Designing an antibody Fv against an FHA domain-containing protein from Microbacteriaceae

Target sequence: MESGGSIPRLITIGAGDPDISRNHLRVAVEGDTVVVTDLHSRNGTHVVAPGKPPVKLRAGEPTPVLTGTVMDLGGGWTIQVVGE

Starting VH and VL, each numbered sequentially along its chain: VH: QVQLVQSGAEVKKPGSSVKVSCKASGGTFSNLDISWVRQAPGQGLEWMGWINIGSGITNYAQKFQGRVIITADESSNTAYMELNSLKSEDTAVYYCAKIVVYLIDSEYIFVLGPIDIWGQGTMVTVSS VL: DIVLTQTPLSLPVSLGDQASISCRSSQSLGGVIAIFQRHWYLQKPGQSPKLLIYKLSNRASGVPDRFSGSGSGTDFTLKISRVEAEDLGVYFCSQGTNNGSITFGAGTKLELK

Predicted complex (target, then binder):
Amino acid sequence: MESGGSIPRLITIGAGDPDISRNHLRVAVEGDTVVVTDLHSRNGTHVVAPGKPPVKLRAGEPTPVLTGTVMDLGGGWTIQVVGE
Amino acid sequence: QVQLVQSGAEVKKPGSSVKVSCKASGGTFSNLDISWVRQAPGQGLEWMGWINIGSGITNYAQKFQGRVIITADESSNTAYMELNSLKSEDTAVYYCAKIVVYLIDSEYIFVLGPIDIWGQGTMVTVSS
Amino acid sequence: DIVLTQTPLSLPVSLGDQASISCRSSQSLGGVIAIFQRHWYLQKPGQSPKLLIYKLSNRASGVPDRFSGSGSGTDFTLKISRVEAEDLGVYFCSQGTNNGSITFGAGTKLELK
Repeated sequence: MESGGSIPRLITIGAGDPDISRNHLRVAVEGDTVVVTDLHSRNGTHVVAPGKPPVKLRAGEPTPVLTGTVMDLGGGWTIQVVGE
Repeated sequence: QVQLVQSGAEVKKPGSSVKVSCKASGGTFSNLDISWVRQAPGQGLEWMGWINIGSGITNYAQKFQGRVIITADESSNTAYMELNSLKSEDTAVYYCAKIVVYLIDSEYIFVLGPIDIWGQGTMVTVSS
Repeated sequence: DIVLTQTPLSLPVSLGDQASISCRSSQSLGGVIAIFQRHWYLQKPGQSPKLLIYKLSNRASGVPDRFSGSGSGTDFTLKISRVEAEDLGVYFCSQGTNNGSITFGAGTKLELK
């Protein structure tokens, strides 16, 4: 199976790494909008929109985010909304 | 403790191919993820590609797509990197290295983590 | 594609100085999100590179606490609080992403004045 850079329109982010939760963040694409939801993760999720200070997501609350937003899941795990 | 030992230096002519070996010991070979990285004299590090030994899944840097083939032989605990159509600018030290790989969502998404063990390097010189 | 812009390319120091090396990532990937980890490697003269800092701020085994890593957004930084002779060499930042690849910065040569 080939690895690729494509992300499905709905994905649950987590890994077998003790530094993040196995089910940490949900990312969904609804039309042109990226919506993220912290899944009650141990360390929480902090979002940094372009030019803005970091804000911690409310667990369980779907939150729209802009292209260029960086999400910090803790433990050095980082996600950026890259568009398209 | 995993250790990686590479084959010896090679001198090649332009247009030929080289195949560098990387023998692993001290772990379970089929569980390893092996990356290849090169460094031209006086230059920086350049990632070439990676193989998951157990599945045989590979991914190559776009610059090397079509010229590089990364393989593994589980019976000899050895990974290989073959670079074809050599040019003088391919003169470099070639490293094999063990990486940590994380799987996200249905084993279709790989995030490559740190390279924690490096081989000693293999000098490949391409000259006319 | 991912570009790591590492600065400075050369960092002359005196022993005992503080040193700081910066790296900025730029993501141009297909898809909607990039998932990534950021690392630092040290290559001493005549040696293979070695892992120094992984996942932004974790020191690899045997790395002294005078080395620290941090980052915010797409920027990340390596700091050395007091440079020692054994710290001289070339430092590379690195990023691994969900496109199944690794990118290296151009390198910073830490050298004596």

All structures and effects of replacements described here come from computational prediction, not from measurement.

The first candidate, VH F110M + VL F36L + VL N98I, ranks far worse than the starting design. In CDR-L1, L36 keeps the backbone hydrogen bond and packing with target T78 but loses the phenylalanine's contacts with target I79 and Q80. In CDR-L3, I98 gives up a faint contact with target G5 and I7, while VH 110 has no steady contact in either form. The cost cannot be assigned to one replacement.

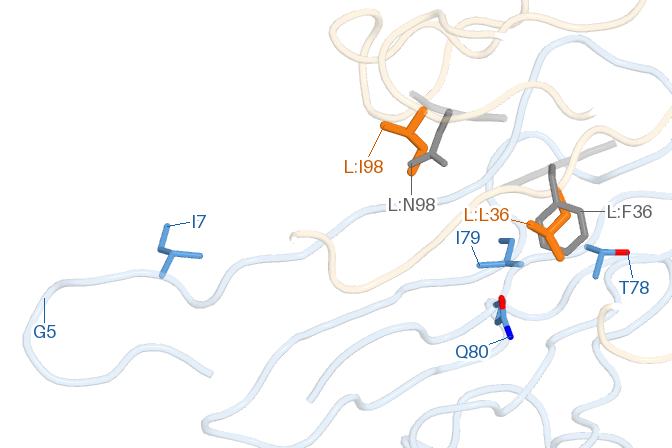
VL F36L + VL N98I near target G5, I7 and T78 to Q80, with old side chains gray, new ones orange and target residues blue. These views use one predicted model apiece and draw its polar contacts as dashes; the text goes by what most predictions agree on, which may be fewer bonds.

VH D105N + VH F110Y + VL N98H is expected to enhance affinity and becomes the best design so far. In CDR-H3, D105 rested against target I11, whereas N105 hydrogen-bonds to the backbone of target T12 and G14 and packs on G14. Unlike a carboxylate, the amide can donate a hydrogen bond to a backbone carbonyl. VL H98 turns a glancing contact with target I7 into packing, and VH Y110 makes no steady contact. The first and last of these positions in the list may contribute alongside Y110, but none is isolated.

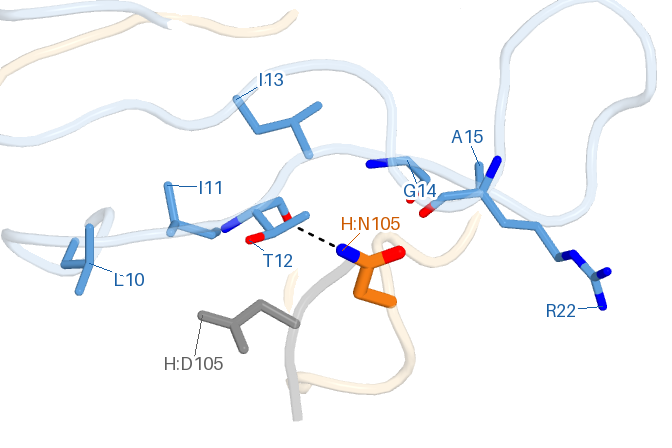
VH D105N with target L10 to A15 and R22.

With VH I57P + VH I104Y + VL I33L, the design is far less likely to bind, by the model, which cannot place it reliably. VH I57 had no steady contact, but VH I104 lay against target I13 and W77, and VL I33 against target I7, V27, I79 and V81. Changing side-chain size or branching may spoil these hydrophobic fits, though the proline could also be responsible.

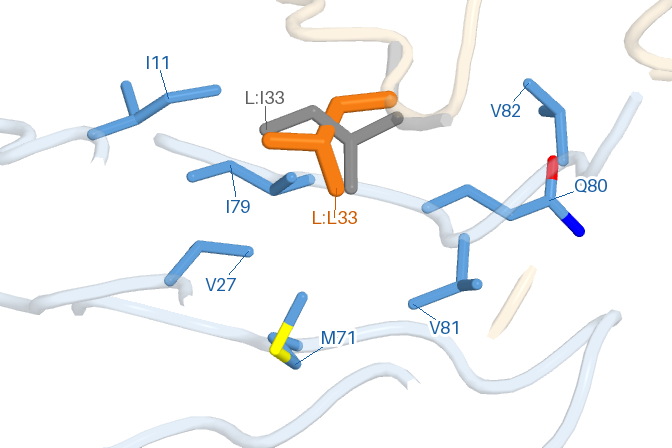
VL I33L with target I11, V27, M71 and I79 to V82.

VL H98L alone is predicted to be severely damaging. Leucine packs on target I7 as histidine did, and the only contact lost is elsewhere, between VH V111 and target W77. This hardly explains so large a drop. Histidine's flat shape or polarity may matter, since a hydrophobic contact with I7 does not seem sufficient.

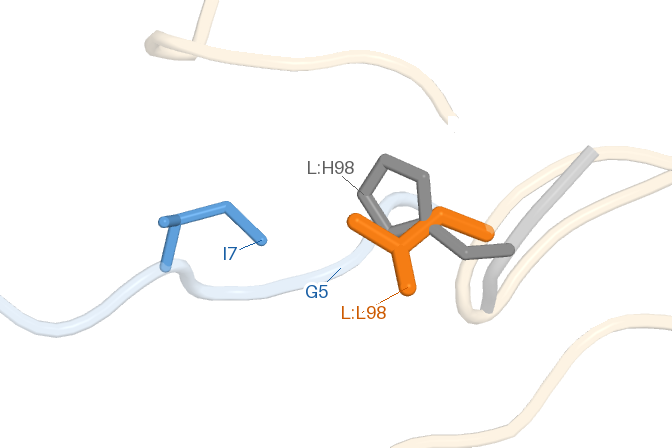
VL H98L beside target G5 and I7.

The candidate VH Y110E ranks worse. Neither side chain touches the target steadily, although VL V32 loses contact with target V34. The effect may be indirect, with an aromatic ring supporting CDR-H3 better than a charged group does.

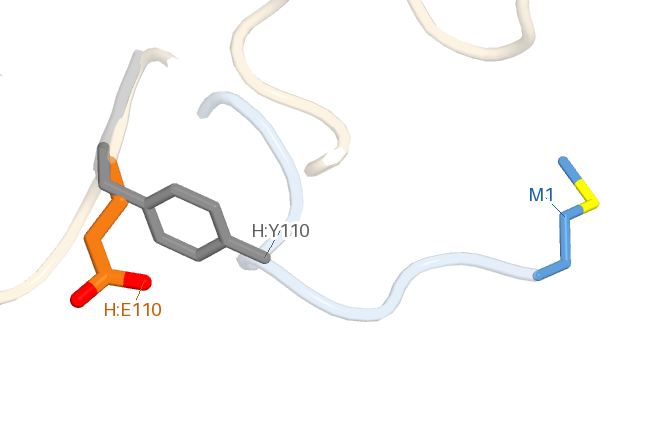
VH Y110E with target M1.

VH N105L + VL G31F is expected to reduce affinity sharply. L105 moves against target A15 and R22 and loses the hydrogen bonds to T12 and G14, although VH S106 picks up a bond to T12. VL G31 skimmed target V82 to E84, while F31 only grazes V82, and neighbouring VL V32 loses its backbone bond to target G83. Either the missing amide or the added bulk in CDR-L1 could account for the result.

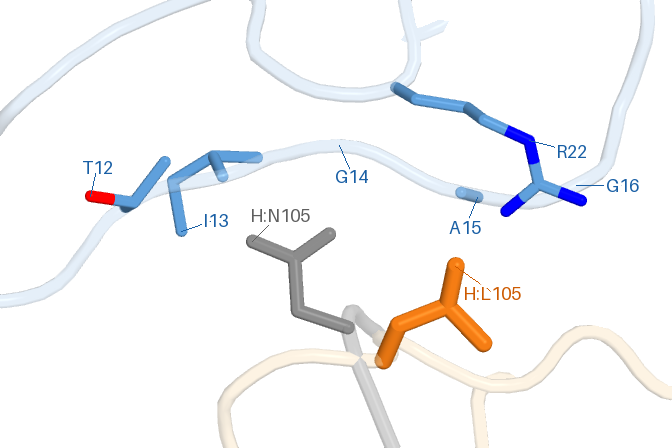
VH N105L with target T12 to G16 and R22.

The combination VH Y102W + VL F36Y + VL R38Y ranks far worse. VH W102 still packs on target D17 and W77. VL Y36 retains target T78 and Q80 but loses I79, and VL Y38 merely brushes T78, to which the arginine was hydrogen-bonded. Losing that long, flexible donor is one plausible cause.

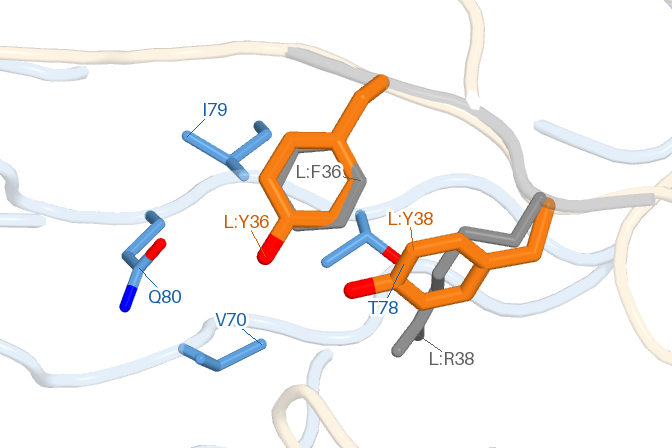
VL F36Y + VL R38Y with target V70 and T78 to Q80.

For VH Y102N + VL F36Y + VL R38P, the model finds binding much less likely and offers no dependable complex. The replacements remove the ring that lay against target D17 and W77 and the arginine that bonded to target T78. A proline so near the backbone pairing of CDR-L1 might also distort the loop.

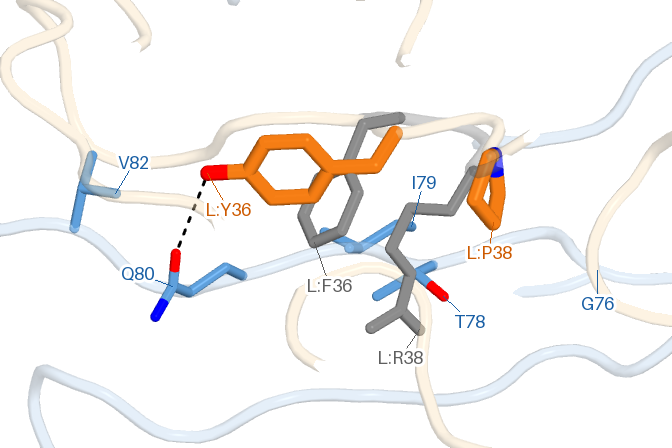
VL F36Y + VL R38P with target G76, T78 to Q80 and V82.

VH N105Y + VL N99S is expected to reduce affinity. Y105 keeps the backbone bond to target G14, packs on G14 to G16 and R22, and adds hydrogen bonds to G16 and R22, but gives up the bond to T12. VL S99 shifts from target G5 to G4, forming a backbone bond there, while VL V32 loses target V34. A broader set of contacts thus brings no benefit, perhaps because the compact asparagine fits the target backbone better.

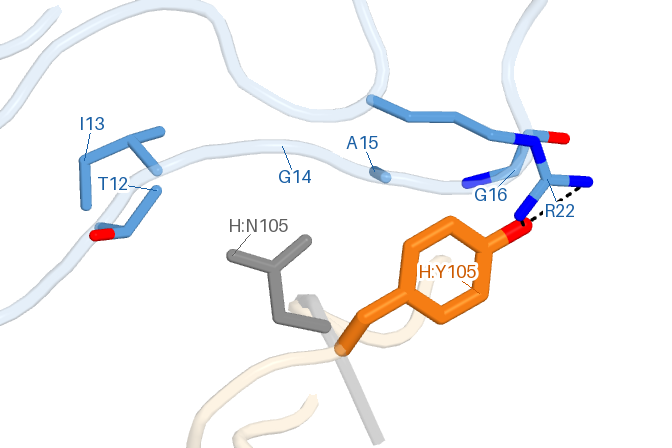
VH N105Y with target T12 to G16 and R22.

VH Y102L + VL G31Y + VL F36L is predicted to be highly damaging. No reliable binding arrangement emerges, so the new contacts are unknown. The candidate removes aromatic rings from both target W77 and the T78 to Q80 strand, and puts a large side chain where glycine passed close to target V82 to E84.

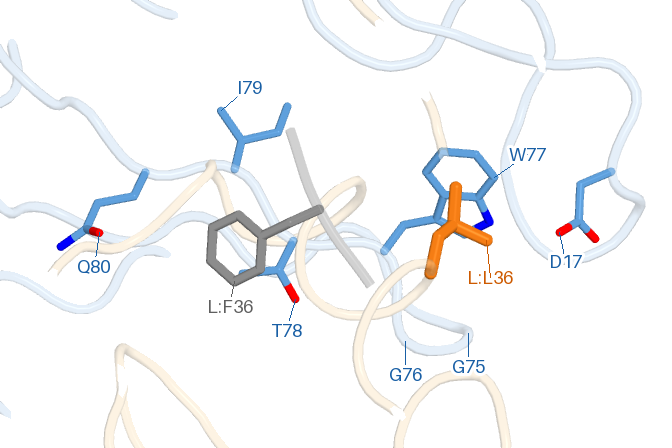
VL F36L laid onto the earlier design's pose, with target D17 and G75 to Q80.

The candidate VH Y102Q + VH Y108N + VL L29R ranks far below the best design so far. VH Q102 still reaches target W77 but no longer D17, and VH V111 also comes away from W77. VH N108 gains only a faint contact with target M1, and VL R29 loses one with target V82. Thinner packing around W77 may be the cause, although no replacement is tested separately.

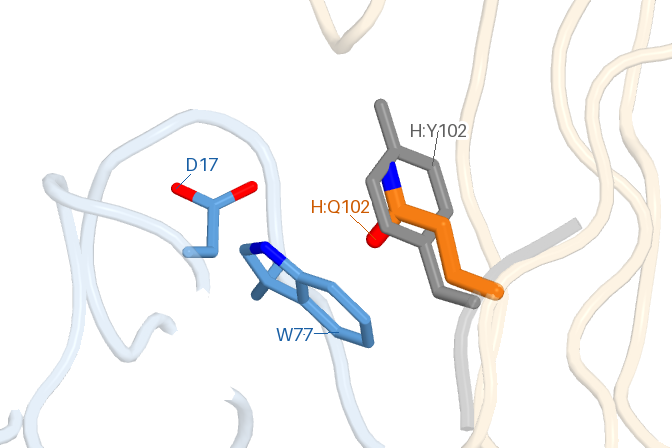
VH Y102Q beside target D17 and W77.

On its own, VL F36L is expected to reduce affinity greatly. Leucine keeps its backbone bond and packing with target T78 but falls short of I79 and Q80. The VL R38 bond to T78 and the VH V111 contact with target W77 disappear too. The phenyl ring probably both covers the strand and steadies its neighbours, and this replacement could suffice to explain the earlier candidates containing it.

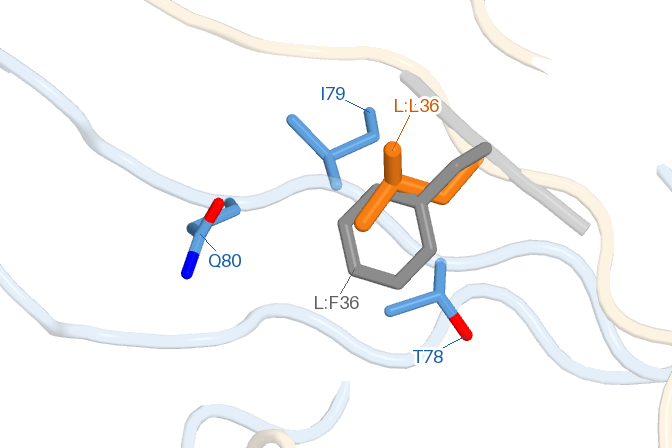
VL F36L against target T78, I79 and Q80.

VL I35F makes binding far less likely, by the model, and leaves the complex without a trustworthy pose. Isoleucine sat among target I13, W77 and I79. That site appears to be selective for shape, with too little room for a larger, rigid ring even though it is hydrophobic.

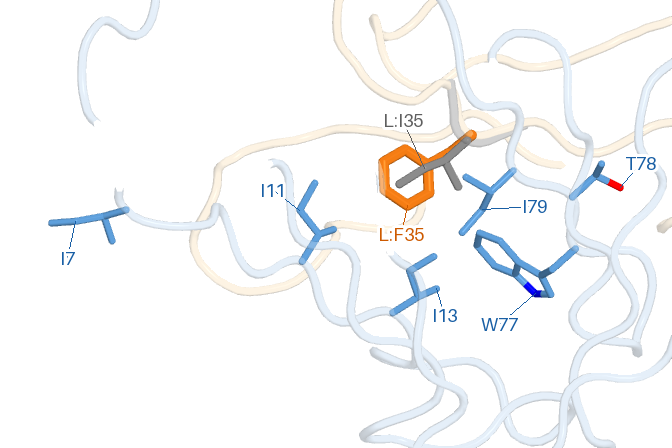
VL I35F among target I7, I11, I13 and W77 to I79.

VH I109V + VL N58W ranks worse. The shorter VH V109 still packs on target I7. In CDR-L2, W58 packs on target D19, where asparagine had only grazed target G75. VH N105 also trades its bond to the backbone of target T12 for one to R22. The contacts do not reveal which replacement is at fault.

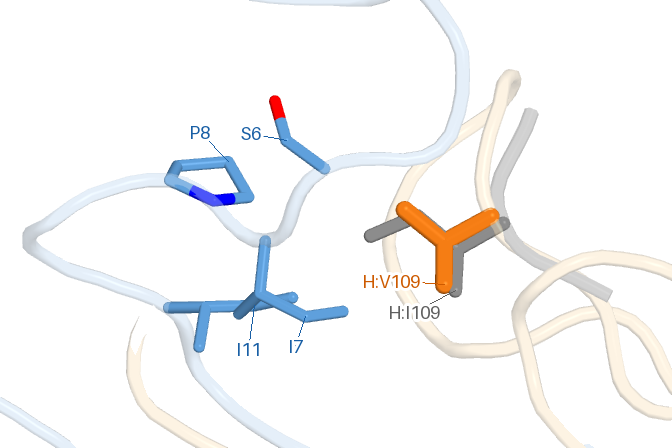
VH I109V with target S6, I7, P8 and I11.

VH L103P is predicted to be advantageous and is carried forward in the new best design so far. Leucine and proline alike make only marginal contact with target G14 and A15, so direct contacts do not explain the gain. Proline restricts the backbone and may hold CDR-H3 in a suitable shape between VH Y102 and I104, which both pack on target W77.

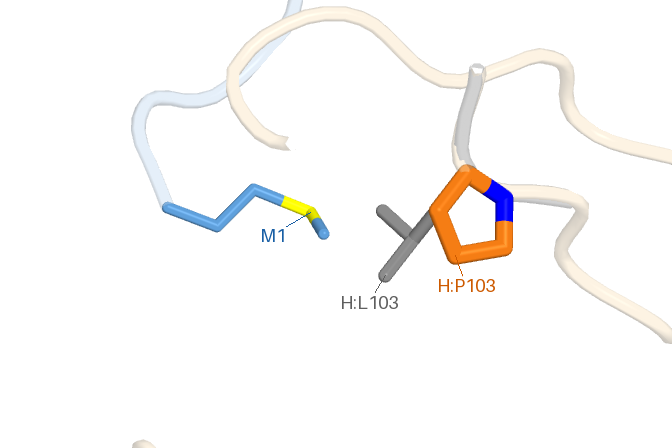
VH L103P with target M1.

VH N59R + VL F36L ranks far worse. In CDR-H2, R59 gains just a light touch on target G4. VL L36 keeps its backbone bond to target T78 but loses the ring's packing on T78 and Q80, and the hydrogen bonds from VL Q27 to Q80 and VL R38 to T78 are lost as well. This resembles the effect of VL F36L alone.

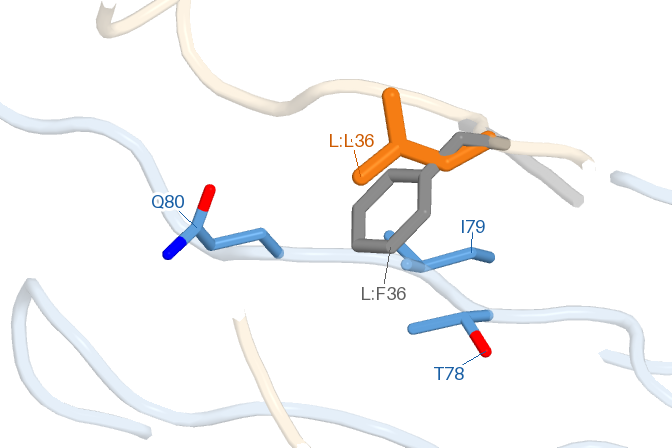
VL F36L beside target T78 to Q80.

VH L112P + VL V32P is expected to enhance affinity, and both replacements are kept. VL P32 preserves the backbone bonds with target V82 and G83 and the packing on V29, while exchanging target V34 for I7. VH 112 has no steady contact before or after. Either proline might stiffen its loop in a useful conformation, but their effects are not separated.

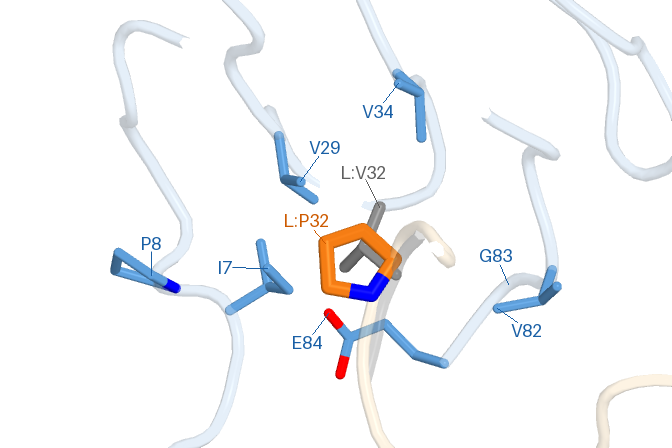
VL V32P with target I7, P8, V29, V34 and V82 to E84.

The best design overall carries VH L103P + VH D105N + VH F110Y + VH L112P + VL V32P + VL N98H. It ranks far better than the start, with a confidently predicted interface.

Final sequences: VH: QVQLVQSGAEVKKPGSSVKVSCKASGGTFSNLDISWVRQAPGQGLEWMGWINIGSGITNYAQKFQGRVIITADESSNTAYMELNSLKSEDTAVYYCAKIVVYPINSEYIYVPGPIDIWGQGTMVTVSS VL: DIVLTQTPLSLPVSLGDQASISCRSSQSLGGPIAIFQRHWYLQKPGQSPKLLIYKLSNRASGVPDRFSGSGSGTDFTLKISRVEAEDLGVYFCSQGTHNGSITFGAGTKLELK

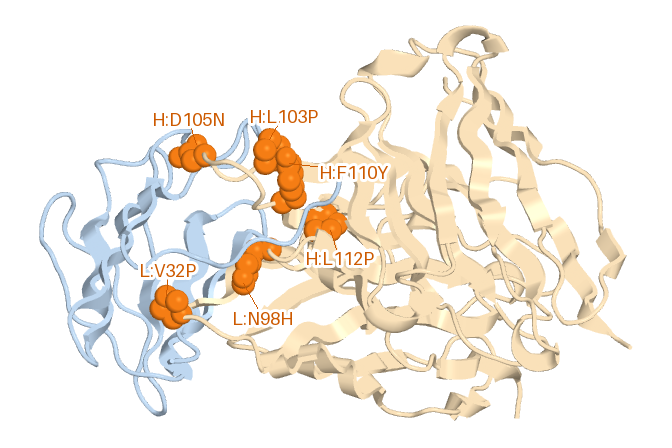
The whole final complex, with the target pale blue, the binder pale orange and side chains that differ from the start as orange spheres.

The predictions favor a binder whose CDR-L1 runs along the target's T78 to G83 segment, with backbone hydrogen bonds from VL P32, A34 and F36. VL 35 is best kept as isoleucine among target I13, W77 and I79, and VL 36 as phenylalanine over T78 and Q80. These preferences rest on single replacements, as does histidine at VL 98 beside target I7. Less directly supported are isoleucine at VL 33, against target I7, V27 and I79, and arginine at VL 38, bonded to T78.

On the VH side, the model favors tyrosine at 102 and hydrophobic I104 and V111 around target W77, with a small amide at 105 bonding to the target backbone at T12 and R22. Proline helps at VH 103 and possibly at VH 112 and VL 32. VL K55 forms salt bridges with target D17 and D19 in both the starting and final designs, but was never varied. The final contacts of CDR-H2 and VH Y110 with target M1 to S3 deserve less weight, since chain ends are often flexible.

The predictions argue against leucine at VL 36 or 98, phenylalanine at VL 35 and glutamate at VH 110. They also discourage, on the evidence of combined replacements, bulky residues at VL 31 or VH 105 and any change to VH Y102. Preserving the strand pairing and the close hydrophobic fit appears more valuable than adding contacts at the edge.